# Design review of a minibinder for an Agaricus bisporus lectin domain

The binder covers a surface made mostly of loops, where a tryptophan and an isoleucine-proline pair offer nonpolar contact among several arginines. This surface belongs to a ricin B lectin domain-containing protein from the mushroom Agaricus bisporus.

Target sequence: MSQSLAGKFKFAYKGGEVSASRTWGTIQTSRVYIDNRDNGEFAKWEVVPAGNNSELYIRNVGVGDYSCGEPSPNARVIGKEEDKTAWCIEQSDGNSCRIRYPNRDLYWTAIPVRTQIPGRVAWEIFLESGDSTAAEQRFELVRVEG

Starting binder, 82 residues: DELEKEAKKLLEEGDEKKIRKFFEEQKKKMKKDGSITDEQYAGVGDLFIELAKNYKKLSPKQKKKSNDPDFYDIVAFLKDNQ

In the starting design, binder residues Leu11, Leu51, Asn54, Tyr55, Leu58 and Phe71 gather around target Trp24. Binder helices 3 and 5 cover target Ile117 and Pro118, while the binder loop leading into helix 5 runs along the target from Ser21 to Trp24. Acidic side chains on helix 5 pair with target Arg31 and Arg120.

However plausible they look, all structures and binding effects here are computed, not measured. Each candidate makes replacements in the working design, the best binder so far, and is compared with it.

## Asn54 to Pro and Tyr72 to Leu

Replacing Asn54 with Pro and Tyr72 with Leu reduces predicted binding. Position 54 still lies against target Trp24 and Gly25, and position 72 against target Arg37, so the contacts do not explain the loss. Proline may strain helix 3, or leucine may suit the arginine less well than an aromatic ring.

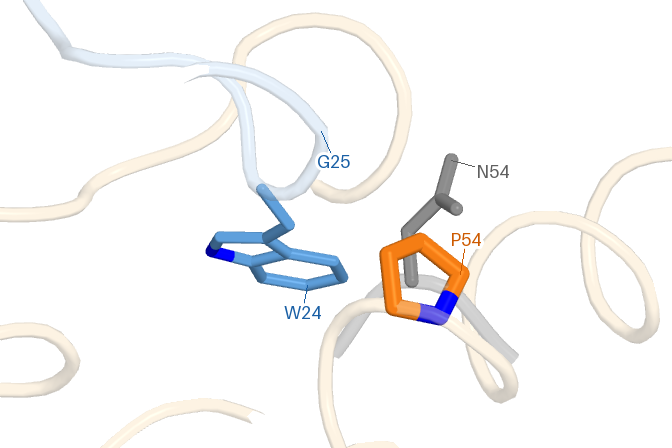
Binder Asn54 to Pro beside target Trp24 and Gly25, with the old side chain gray, the new one orange and target residues blue. Here and below, any dashes link polar atoms that lie close in one sampled model; the text follows the consensus of the predictions, so the two can differ.

## Val44 to Leu and Ser66 to Ala

The candidate with Val44 to Leu and Ser66 to Ala is strongly disfavored by the calculation. In helix 3, position 44 shifts from target Pro118 to Ile117, and binder Gln40 also loses that proline. In the loop, Ala66 gives up serine's hydrogen bond to target Trp24 and only grazes target Phe42. Either disturbance could be responsible.

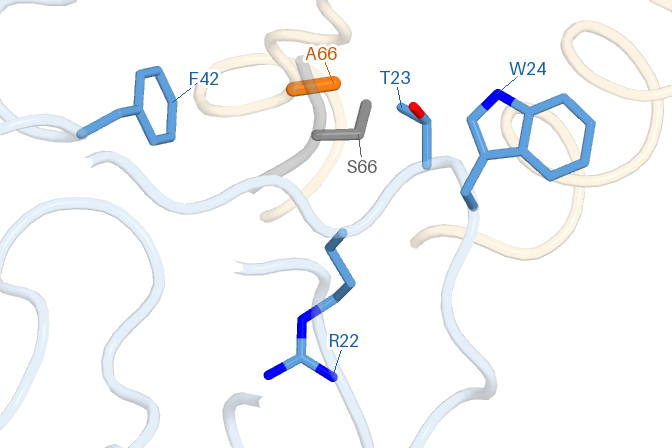
Binder Ser66 to Ala with target Arg22, Thr23, Trp24 and Phe42.

## Asn54 to Asp and Asn67 to Arg

With Asn54 to Asp and Asn67 to Arg, predicted binding is improved, and both enter the working design. Asp54 keeps the contacts with target Trp24 and Gly25. In the loop, Arg67 retains the hydrogen bonds to target Ser21 and Asn39 and the contact with target Phe42. It adds packing against that asparagine and a backbone-to-backbone hydrogen bond with target Arg22. A better-seated loop is a plausible cause, though Asp54 may contribute.

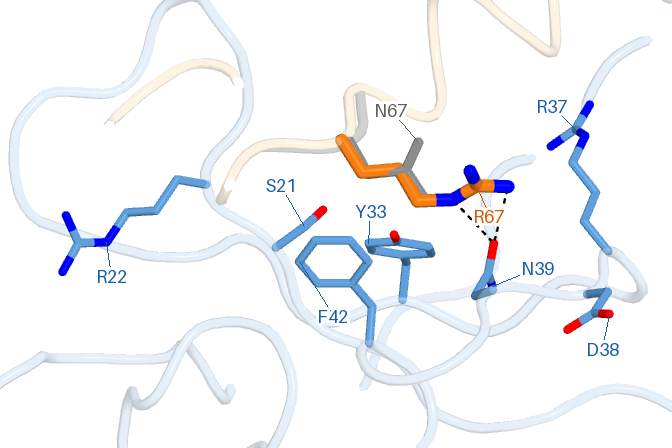
Binder Asn67 to Arg among target Ser21, Arg22, Asn39 and Phe42.

## Leu51 to Tyr and Lys65 to Leu

Changing Leu51 to Tyr and Lys65 to Leu is expected to give a weaker binder. Tyr51 stays against target Trp24, and Leu65 in helix 4 rests on target Val63, which lysine only brushes. However, binder Ile36 loses target Pro118 and binder Leu47 loses target Ile117. The bulkier tyrosine may displace helix 3.

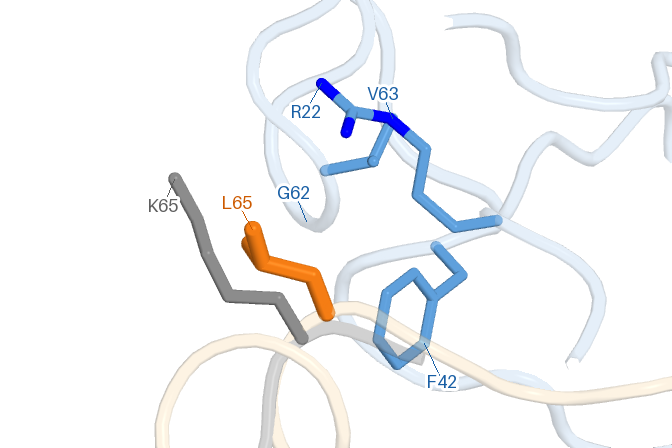
Binder Lys65 to Leu near target Arg22, Phe42, Gly62 and Val63.

## Leu51 to Val and Tyr55 to Val

Predicted binding falls sharply when Leu51 and Tyr55 both become Val. The original helix 3 side chains both meet target Trp24, whereas this candidate cannot be placed reliably on the target. Valine is shorter and a poorer helix former, so it may leave the tryptophan uncovered or unsettle the helix.

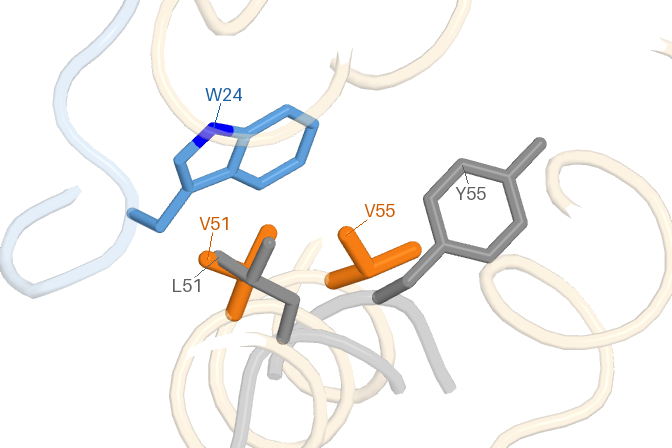
Binder Leu51 to Val and Tyr55 to Val beside target Trp24.

## Leu11 to Gln and Ala76 to Ile

The calculation disfavors Leu11 to Gln combined with Ala76 to Ile. Gln11 in helix 1 still meets target Trp24, and Ile76 in helix 5 makes fuller contact with target Arg120 than alanine does. The contacts show no clear defect, although a polar amide may be a poorer neighbor for the tryptophan ring.

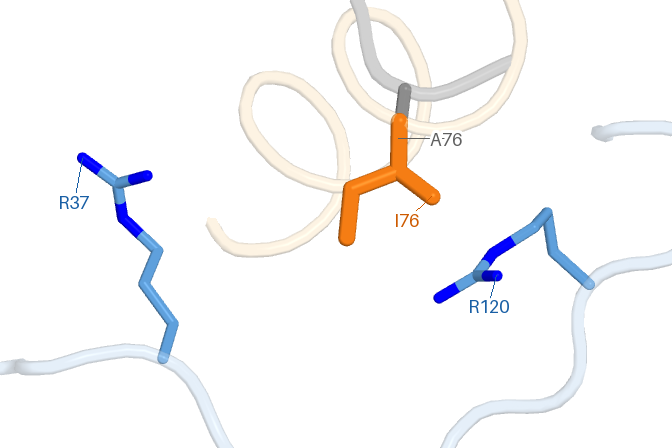
Binder Ala76 to Ile with target Arg37 and Arg120.

## Asp68 to Ser and Asp73 to Lys

The candidate carrying Asp68 to Ser and Asp73 to Lys is expected to be a much weaker binder. In the working design, loop residue Asp68 lies against target Thr23 and Trp24 and hydrogen-bonds to the latter's backbone, while Asp73 in helix 5 forms salt bridges with target Arg37 and Arg120. No dependable bound structure emerges for the candidate. Losing the hydrogen bond and placing a positive charge near arginines could each hurt.

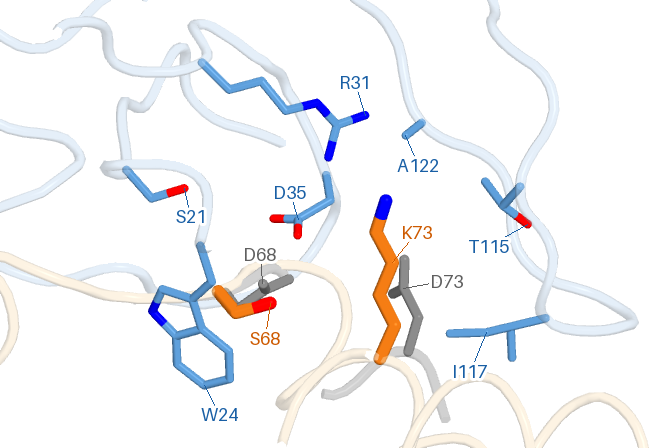
Binder Asp68 to Ser and Asp73 to Lys, with target residues including Trp24, Arg31, Asp35 and Ile117.

## Lys28 to Arg and Asp80 to Glu

Lys28 to Arg together with Asp80 to Glu is favored by the calculation, and both are carried forward. Position 28, in helix 2, makes no lasting target contact with either side chain. Position 80, in helix 5, keeps its salt bridge with target Arg120. Glutamate's extra reach may improve that pairing, but the unchanged contacts leave the cause open.

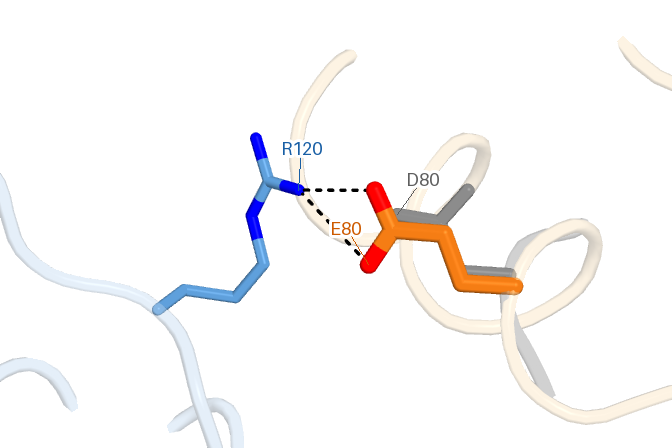
Binder Asp80 to Glu beside target Arg120.

## Lys8 to Phe and Leu11 to Ala

Replacing Lys8 with Phe and Leu11 with Ala improves predicted binding, and the working design takes both helix 1 changes. Lys8 has no steady target partner, whereas Phe8 reaches target Trp24, which Ala11 still touches. Binder Pro69 also gains contact with target Arg31. The small alanine may make room for the aromatic rings to meet, but neither replacement is tested alone.

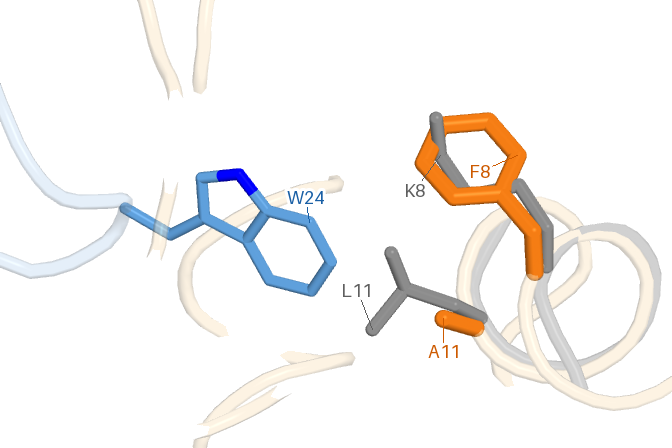
Binder Lys8 to Phe and Leu11 to Ala around target Trp24.

## Leu58 to Tyr and Lys64 to Arg

With Leu58 to Tyr and Lys64 to Arg, predicted binding is reduced. Loop residue Tyr58 keeps leucine's contact with target Trp24, extends to target Thr23, Thr26 and Ile27, and hydrogen-bonds to the backbones of both threonines. Arg64 in helix 4 loses only a faint contact with target Phe42. These changes do not account for the result, and they show that a richer set of contacts need not mean a better prediction.

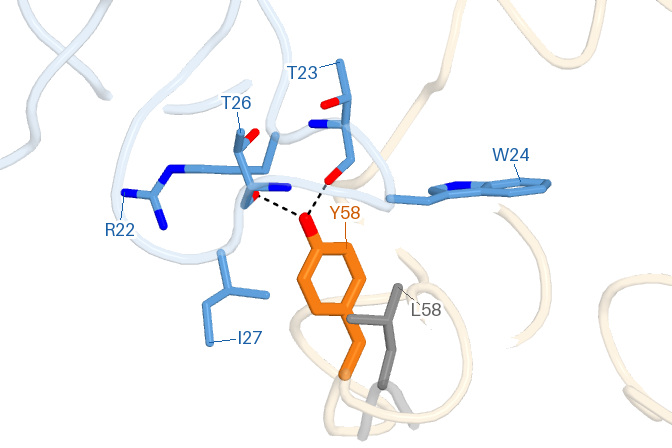
Binder Leu58 to Tyr with target Arg22, Thr23, Trp24, Thr26 and Ile27.

## Asp68 to Thr and Phe71 to Met

The calculation heavily disfavors Asp68 to Thr paired with Phe71 to Met. Both original residues touch target Trp24, and the candidate's position on the target is uncertain. Threonine may fail to reproduce aspartate's hydrogen bond to the target backbone, while methionine removes an aromatic surface from helix 5.

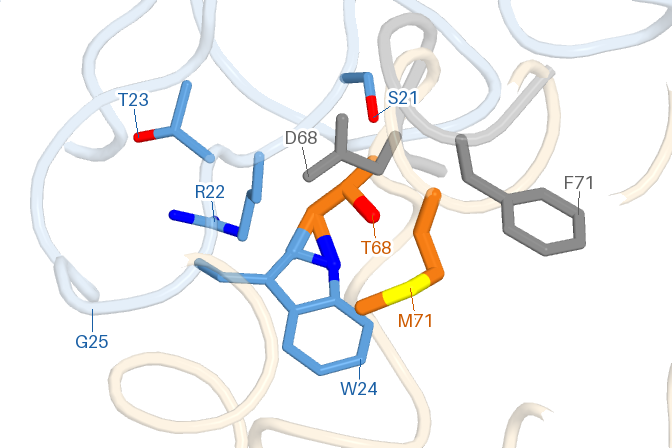
Binder Asp68 to Thr and Phe71 to Met along target Ser21 through Gly25.

## Gln40 to Asn and Tyr55 to Phe

Predicted binding is essentially unchanged by Gln40 to Asn and Tyr55 to Phe, and neither is kept. These helix 3 positions still meet target Pro118 and Trp24, respectively, although binder Ile36 loses the proline. The ring at position 55 seems to matter more than its hydroxyl.

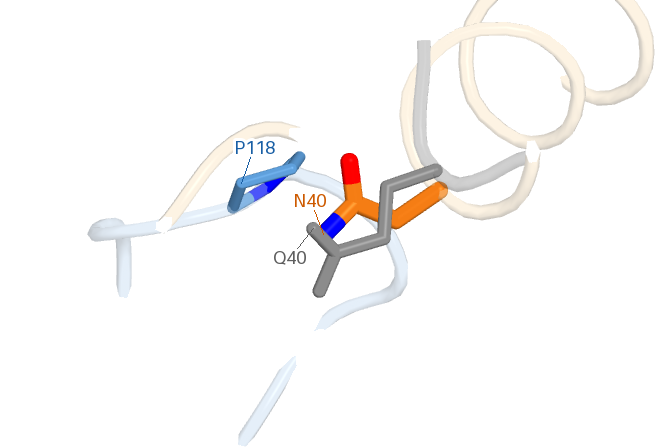
Binder Gln40 to Asn beside target Pro118.

## Gln62 to Asn and Ser66 to Thr

The candidate with Gln62 to Asn and Ser66 to Thr is expected to bind about as well as the working design, which stays in place. Position 62 in helix 4 still skims target Ile27. Ser66 has only light contacts in the working design, whereas Thr66 settles against target Arg22, Thr23 and Trp24. Binder Asp73 also gains packing with target Arg120, yet no net benefit appears.

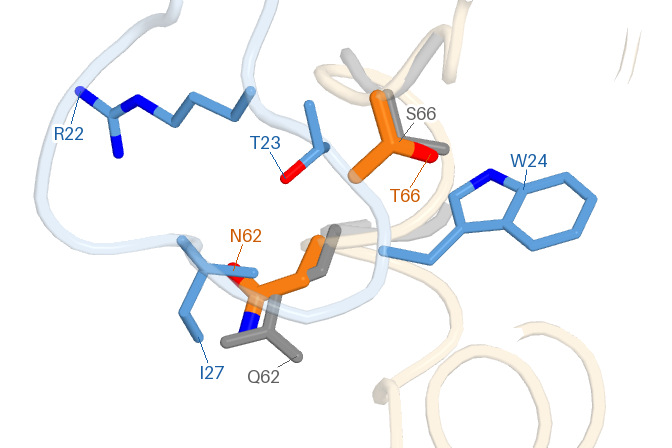
Binder Gln62 to Asn and Ser66 to Thr with target Arg22, Thr23, Trp24 and Ile27.

## Asp68 to Ser and Glu80 to Asp

Changing Asp68 to Ser and Glu80 to Asp greatly reduces predicted binding. Ser68 still touches target Trp24 but loses the hydrogen bond to its backbone and the contact with target Thr23. Asp80 keeps the salt bridge with target Arg120, as it does in earlier working designs. Position 68 is therefore the likelier main cause, though the reversion may add to the loss.

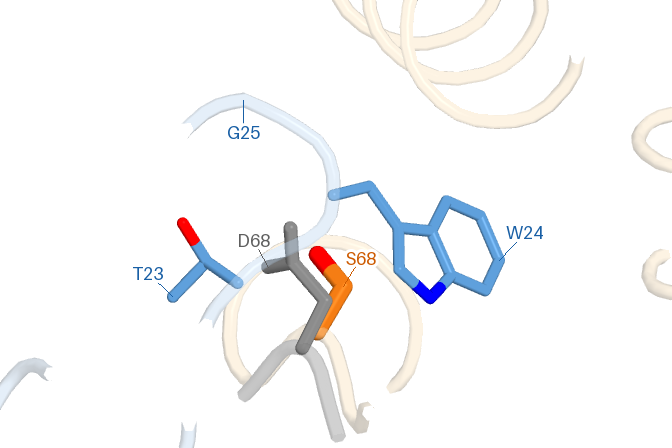
Binder Asp68 to Ser beside target Thr23, Trp24 and Gly25.

## Lys65 to Arg and Asp73 to Gly

Lys65 to Arg with Asp73 to Gly leaves predicted binding about the same, and the pair is not adopted. Arg65 brings its positive charge close to target Arg22, which lysine only grazes. Gly73 gives up the salt bridges with target Arg37 and Arg120, and binder Pro69 loses target Arg31. Those bridges appear dispensable here, perhaps because pairing the charges barely repays the cost of shedding their water.

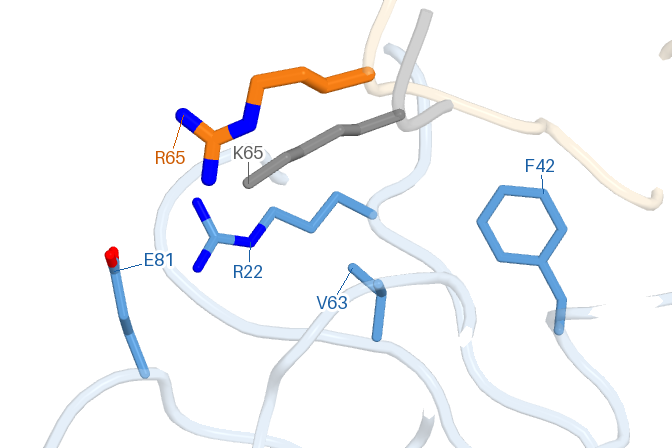
Binder Lys65 to Arg near target Arg22, Phe42, Val63 and Glu81.

## Asp68 to Leu and Phe77 to Trp

A far weaker binder is expected from Asp68 to Leu and Phe77 to Trp. The calculation finds no trustworthy placement, so the new contacts are unknown. Leucine's side chain cannot hydrogen-bond to the backbone of target Trp24, and tryptophan may be too large where Phe77, in helix 5, covers target Ile117 and Pro118.

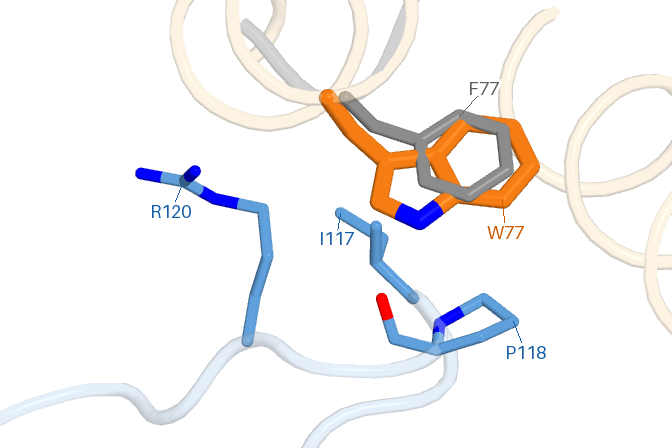
Binder Phe77 to Trp, laid onto the working design's pose, with target Ile117, Pro118 and Arg120.

## Leu51 to Ser and Glu80 to Arg

The combination of Leu51 to Ser and Glu80 to Arg is strongly disfavored by the calculation. Ser51 still touches target Trp24 but offers much less nonpolar surface. Arg80 trades the salt bridge with target Arg120 for a hydrogen bond to the backbone of target Pro118. Poorer cover of the tryptophan and the charge reversal may both contribute.

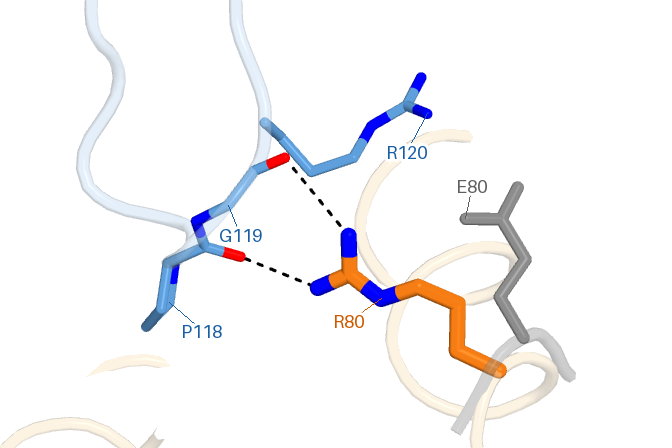
Binder Glu80 to Arg with target Pro118, Gly119 and Arg120.

## Tyr72 to Arg and Ile74 to Phe

Predicted binding drops steeply with Tyr72 to Arg and Ile74 to Phe, both in helix 5. Position 72 keeps its backbone hydrogen bond to target Arg37, but a like charge replaces the ring lying against that arginine. Phe74 only brushes target Ile117, suggesting a poorer fit than isoleucine's. The hydrogen bond from binder Arg67 to target Asn39 also moves to that residue's backbone.

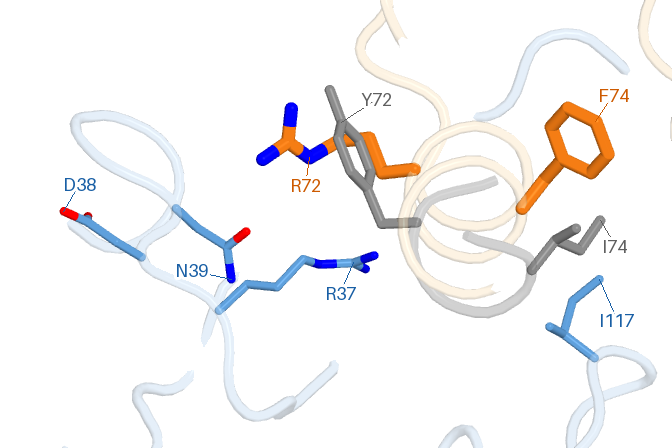
Binder Tyr72 to Arg and Ile74 to Phe with target Arg37, Asp38, Asn39 and Ile117.

## The final design

The best design overall carries Lys8 to Phe, Leu11 to Ala, Lys28 to Arg, Asn54 to Asp, Asn67 to Arg and Asp80 to Glu. It is expected to be a much stronger binder than the starting design, and its interface is modelled with confidence.

Final sequence: DELEKEAFKLAEEGDEKKIRKFFEEQKRKMKKDGSITDEQYAGVGDLFIELAKDYKKLSPKQKKKSRDPDFYDIVAFLKENQ

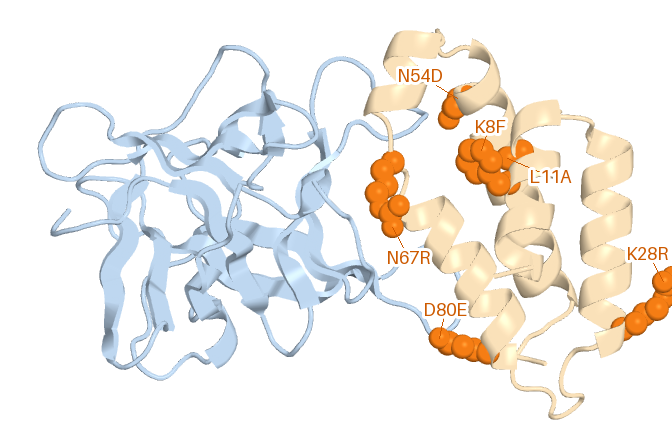
The whole final complex, with the target pale blue, the binder pale orange and side chains that differ from the start as orange spheres.

## What this target wants from a binder

Because the replacements come in pairs, preferences at single positions are inferences. The predictions favor a nonpolar enclosure for target Trp24, built from binder Phe8 with a small Ala11, Leu51, an aromatic ring at 55, Leu58 and Phe71. Candidates with tyrosine, valine or serine at 51 all lose ground.

In the binder loop, they favor Asp68 hydrogen-bonded to the backbone of target Trp24. Every candidate with serine, threonine or leucine there fares far worse. Binder Arg67, beside target Asn39 and Phe42, is favored in combination with Asp54.

Over target Ile117 and Pro118, the predictions favor keeping the binder's nonpolar Val44, Leu47, Ile74 and Phe77. Candidates that enlarge 44, 74 or 77 are all strongly disfavored.

Near the arginines, the favored design has binder Glu80 facing target Arg120 and binder Tyr72 against target Arg37. Binder Asp70 pairs with target Arg31 but is untested, and the salt bridges of binder Asp73 appear optional. The predictions argue against positive charge at binder positions 72, 73 and 80, against proline at 54, and against judging a replacement by its added contacts alone.